The target is a bacterial DUF7668 domain-containing protein.

Target sequence: MSSEAADIPALRDGSTERPIPSAWRPLIREICGALARGDHGLSTIDAPHLEPVSAATAAHTRDSVRDYGATLVELPEQSWESSVCIWQGSRWTALVDLWSAEEGRSDLVLSLLVTPLDAGENEFRFEVHMVYTP

Starting nanobody, numbered sequentially along the chain: QWQLVESGGGLVQAGGSLRLSCTASGFTFSDFYMGWYRQTAGNEREWVAAIYRGGRTKYADSVKGRFTISRDNAKNTVYLQMNSLKPEDTAVYYCAARDADVKLINDEYIYWGQGTPVTVSS

The two are predicted to dock like this:
């Protein structure tokens, strides 16, 4: 008998750190995979609810990864154990711990802005805010 | 229960060097980002340097090339080597610690030491 993976909802419960919602995880993996390939503008992702990445944001991401000096890898399942989202009143900030070949969990964080598209539960707009060290 | 204890401050002539130490207890040191801040009378604390869990470092522009932060996880200690000191480096220096697993960052999530005064005379 197998159990299904827990469905982790997107909660609007104020300044509380919550696990990354299950519904967001496939796109976040695609974003991190693109970053691992050096695609800082996310040009290889075809997702209608992902905002285009500006040249300025792409350049900042490139510079942050370069200055940090890590080889980013595909996002492992372990990242969900430490990555969080926070409801900010009209949208969430998702803070995703990036992983590198050299160190495992790195000190780089991907910040995404996630906006609900309606009062319902499964449509969201995603925007890359930045990649940074805290 | 947790504690950060700074040492190594004092009076030094311009161009001189000092090494600050900060020894930590009451938390898992290797899981924390460590850093140094400084404060002059009447001003807000100014960030000086940070060292991350894996040993990567960042510096304020005003100290790059003169200051070096390092950590010894076996001794639960972070250091600030300050070379080529200038009178404007005069301040109380504070050790700071931040849990890498807490993303809601504001001053209440920073562990602070009591400070060690540094005076650089001309």

Every structure described here, and every gain, loss or unchanged result, is computed rather than measured.

## Variant 1: L104I

Leu104, in the binder's CDR3, lies against target Glu17 and Ile86 and hydrogen-bonds to Glu17 through its backbone. With L104I the design ranks about the same, and the start remains the running best. Isoleucine keeps the Glu17 interactions but loses Ile86, which suggests that this contact contributes little.

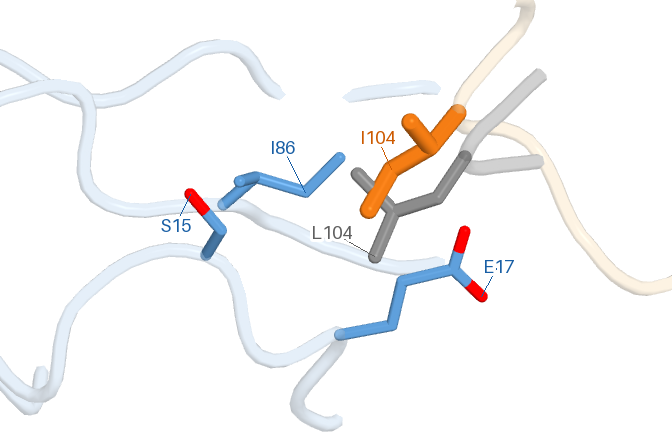
L104I near target Ser15, Glu17 and Ile86, with the old side chain gray, the new one orange and target residues blue. Dashes in these pictures mark polar contacts in a single prediction; the text counts only contacts that most of the models share.

## Variant 2: Y52A and K58L

Both mutations fall in CDR2. Tyr52 rests on target Asp107 and Thr133 and hydrogen-bonds to the Pro134 backbone, while Lys58 hydrogen-bonds to target Thr133. The pair is strongly disfavored by the calculation, which finds no reliable binding geometry. Stripping neighboring contacts may be responsible, but the two effects cannot be separated.

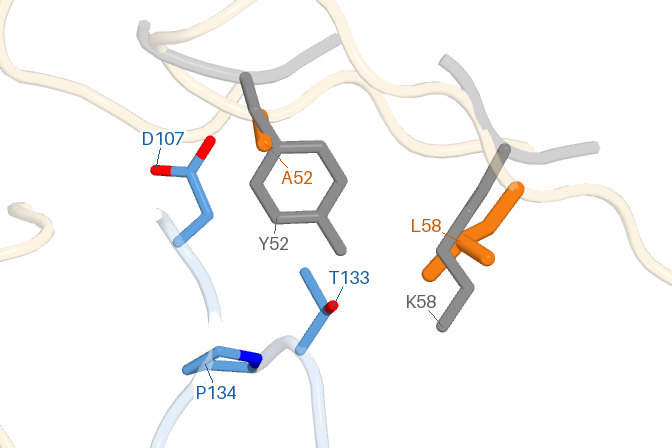
Y52A and K58L beside target Asp107, Thr133 and Pro134.

## Variant 3: G54A and D101N

Gly54 in CDR2 only grazes target Asp107, and Asp101 in CDR3 forms a salt bridge with target Arg105. Together the mutations bring a predicted gain, and both enter the running best.

Ala54 now sits against target Glu103, and Asn101 holds Arg105 by a hydrogen bond. Binder Arg56 meanwhile loses a hydrogen bond to target Tyr68 and its salt bridge with Glu103. The benefit could come from the added methyl group, the neutral amide or both.

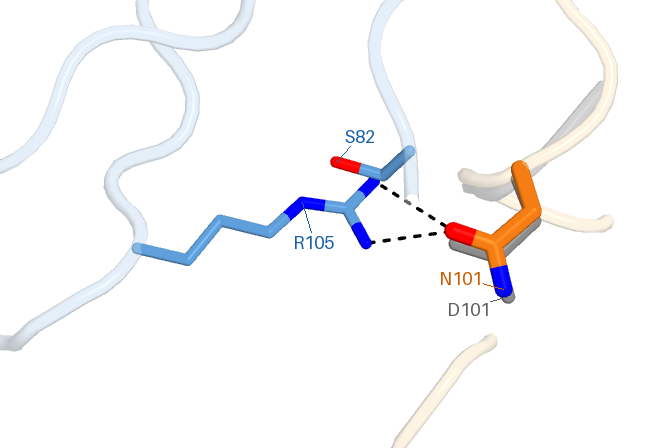
D101N with target Ser82 and Arg105.

## Variant 4: K103L

Lys103 in CDR3 runs along target Glu17, Val84 and Leu95, near the like charge of Arg105. It forms a salt bridge with Asp97 and hydrogen-bonds to the Ser82 backbone, while its own backbone bonds to Glu17. The leucine variant is expected to be a much weaker binder and cannot be placed with confidence. Leucine offers hydrocarbon but no amine, so the interactions with Asp97 and Ser82 are probably what is missed.

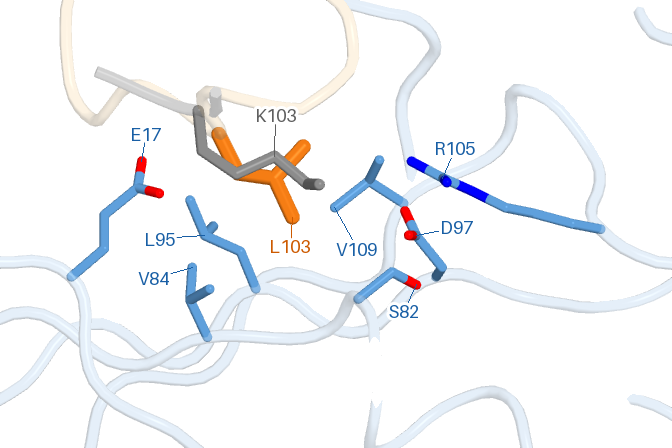
K103L among target Glu17, Ser82, Val84, Leu95, Asp97 and Arg105.

## Variant 5: Y52H and A54N

In the running best, Tyr52 contacts target Asp107 and bonds to the Pro134 backbone, and Ala54 contacts target Glu103. This variant ranks far worse. His52 stays on Asp107 without the Pro134 bond, and Asn54 only brushes target Glu103 and Arg105. Binder Arg56 recovers its Tyr68 hydrogen bond and Glu103 salt bridge, which evidently does not compensate. More polar side chains may fit poorly here, although neither mutation can be blamed individually.

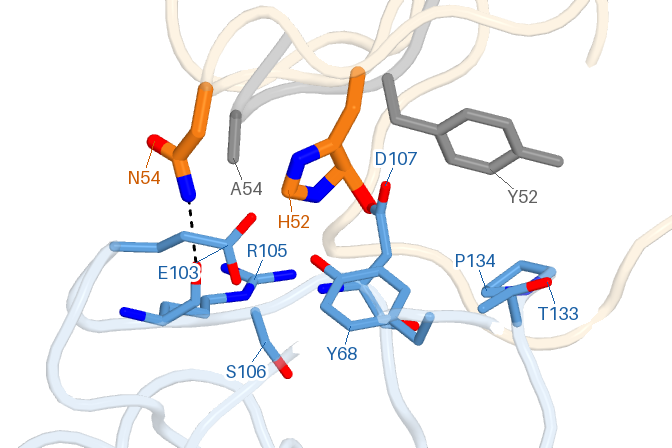
Y52H and A54N with target residues including Glu103, Arg105, Asp107 and Pro134.

## Variant 6: N101D

Asn101, which hydrogen-bonds to target Arg105, reverts to aspartate while Ala54 stays. The result is a predicted loss, even though the salt bridge returns, so asparagine is retained. This comparison isolates a preference for the amide. One possible reason is that the ion pair does not repay the cost of removing water from a carboxylate.

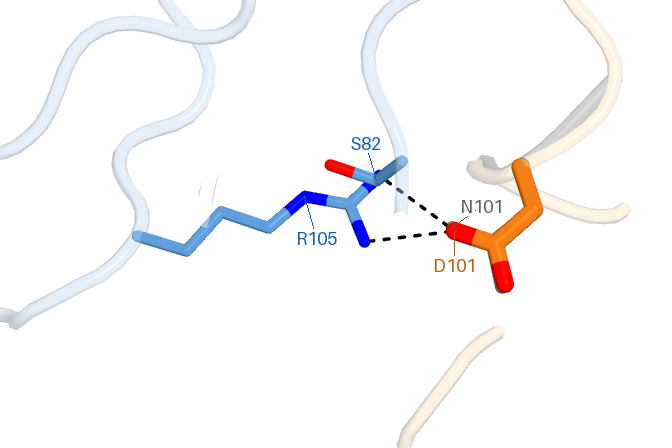
N101D with target Ser82 and Arg105.

## Variant 7: Y33L

Tyr33 in CDR1 lies against Pro134, the last residue of the target sequence. Leucine here is expected to hurt greatly, and no trustworthy complex emerges. Flat aromatic rings pair well with proline, and a branched aliphatic group may be a poor substitute.

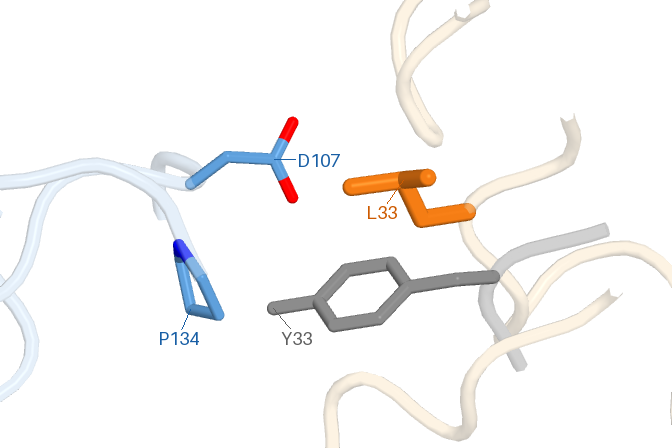
Y33L near target Asp107 and Pro134.

## Variant 8: R56I and R98S

Arg56 in CDR2 leans on target Tyr68, whereas Arg98 in CDR3 scarcely reaches target Pro134. The calculation heavily disfavors the double mutation and leaves the binder's placement uncertain. Losing arginine's contact with the tyrosine ring is a plausible cause, but Arg98 could also matter, perhaps by supporting its loop.

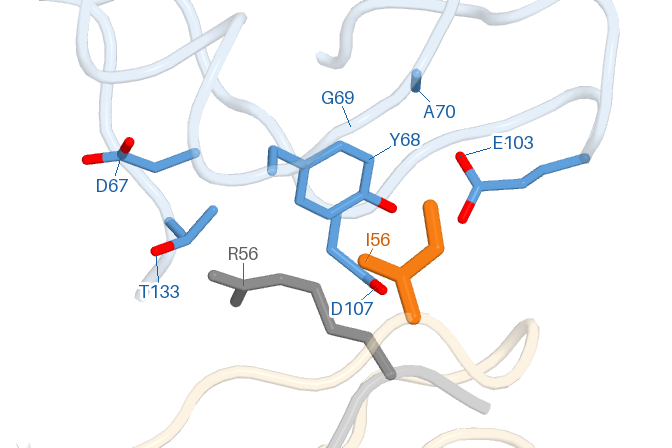
R56I with target residues including Asp67, Tyr68, Gly69 and Glu103.

## Variant 9: Y52L

Tyr52, which touches target Asp107 and bonds to the Pro134 backbone, is now mutated alone. Y52L is expected to help and joins the running best.

Leucine keeps the Asp107 contact, and binder Lys58 takes over hydrogen bonding to the Pro134 backbone. The tyrosine hydroxyl thus appears dispensable, and a smaller nonpolar residue may give the lysine room to approach.

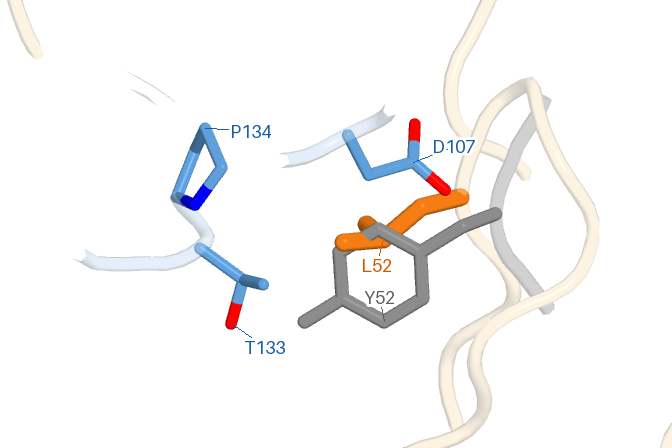
Y52L beside target Asp107, Thr133 and Pro134.

## Variant 10: K103E and L104F

Lys103 pairs with target Asp97, bonds to Ser82 and covers Val84 and Leu95, while Leu104 touches target Glu17 and Ile86. Mutating both gives a large predicted loss, with no dependable model of the complex. Glutamate would bring negative charge toward Asp97, a likely penalty that agrees with K103L. The role of the bulkier phenylalanine is unresolved.

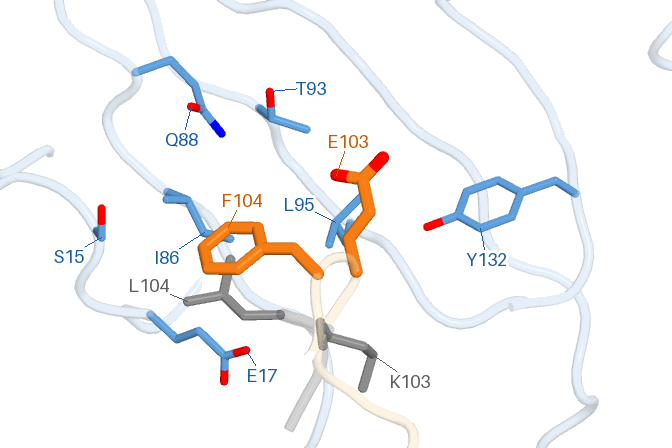
K103E and L104F with target residues including Glu17, Ile86 and Leu95.

## Variant 11: L52N and N101E

Leu52 rests on target Asp107, and Asn101 hydrogen-bonds to target Arg105. The variant ranks much worse than the running best, and its contacts cannot be assigned reliably. It makes position 52 polar and returns an acid to position 101, where aspartate is already disfavored. Either change could contribute.

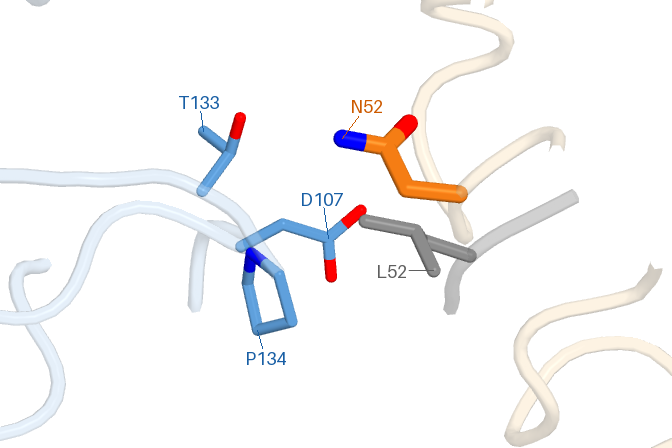
L52N beside target Asp107, Thr133 and Pro134.

## Variant 12: Y33H

Tyr33, still against target Pro134, becomes histidine. This design is expected to be a stronger binder and becomes the running best.

His33 preserves the proline contact, which together with Y33L suggests a need for a flat ring. The smaller ring may also let CDR2 settle differently. Leu52 reaches target Thr133, Arg53 gains a salt bridge with target Asp107 and a bond to the Ser106 backbone, and Ala54 leaves target Glu103.

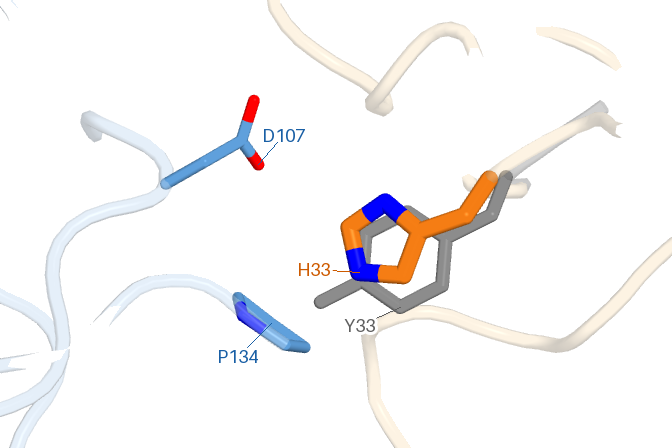
Y33H near target Asp107 and Pro134.

## Variant 13: A100L

Ala100 in CDR3 hydrogen-bonds to target Arg105 through its backbone. A100L is sharply disfavored by the calculation, and no convincing bound arrangement is found. Leucine has the same backbone groups, so its bulk probably prevents the close approach that this bond requires.

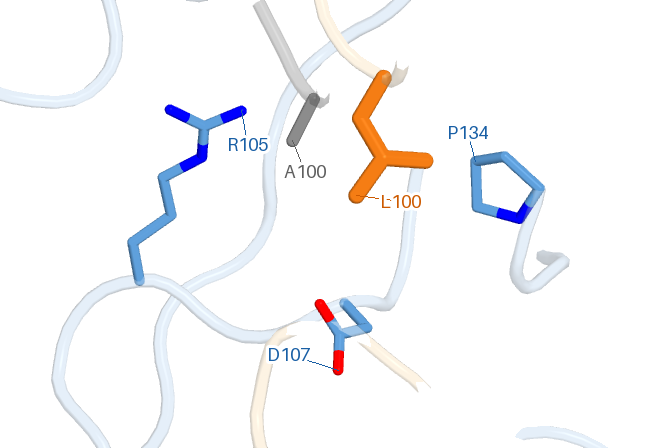
A100L with target Arg105, Asp107 and Pro134.

## Variant 14: R53N

Arg53 in CDR2 lies against target Arg105 despite their like charges, bonds to the backbones of Arg105 and Ser106, and pairs with Asp107. A large predicted loss follows the mutation. Asn53 retains only a faint contact with Asp107, apparently being too short to span this target loop.

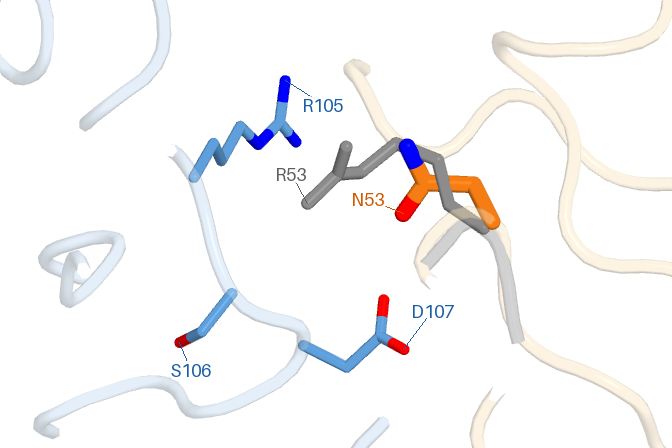
R53N facing target Arg105, Ser106 and Asp107.

## Variant 15: G55T

Gly55 in CDR2 makes only marginal contact with target Asp107. Threonine is favored by the calculation and is carried forward.

The backbones of binder Thr55 and Arg56 now hydrogen-bond to Asp107, and Ala54 settles on target Ser106 and Asp107. In exchange, Leu52 leaves Thr133, and Arg53 gives up its Ser106 bond and Asp107 salt bridge. Because the new bonds come from the main chain, threonine probably acts by shaping the loop.

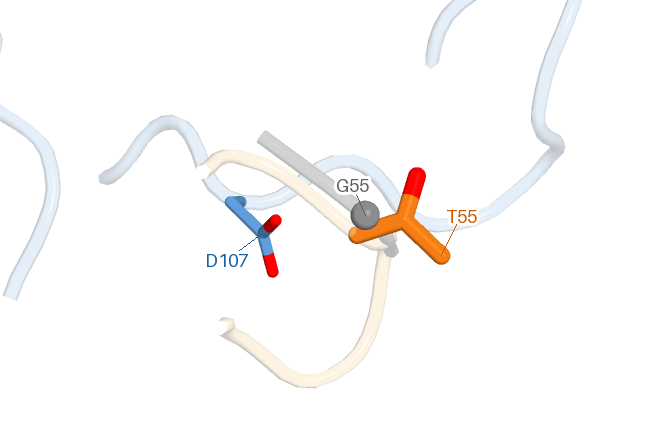
G55T next to target Asp107.

## What the target asks of a binder

Variant 15 is the best design overall. It carries Y33H, Y52L, G54A, G55T and D101N, ranks far better than the start and has a confidently predicted interface.

Final sequence: QWQLVESGGGLVQAGGSLRLSCTASGFTFSDFHMGWYRQTAGNEREWVAAILRATRTKYADSVKGRFTISRDNAKNTVYLQMNSLKPEDTAVYYCAARDANVKLINDEYIYWGQGTPVTVSS

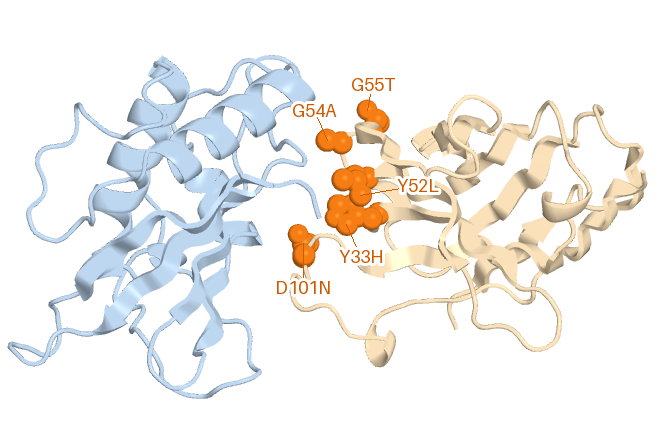
The final complex, with the target pale blue, the binder pale orange and side chains that differ from the start as orange spheres.

The predictions favor a CDR2 whose backbone, from Arg53 to Arg56, hydrogen-bonds to target Asp107, with leucine at 52 and threonine at 55. Position 53 appears to need arginine's reach toward target Arg105, and position 33 a flat ring against target Pro134, preferably histidine. Ala54, Arg56 on target Tyr68, and Lys58 on target Thr133 and Pro134 belong to this arrangement, although none is tested alone.

In CDR3, the predictions favor Lys103 crossing target Val84 and Leu95 to reach Asp97, along with a small residue at 100 and a neutral amide at 101 beside target Arg105. Position 104 accepts leucine or isoleucine. They argue against leucine at 33, a short side chain at 53, bulk at 100, an acid at 101 and removal of the positive charge at 103. An added salt bridge does not by itself bring a predicted gain against this target.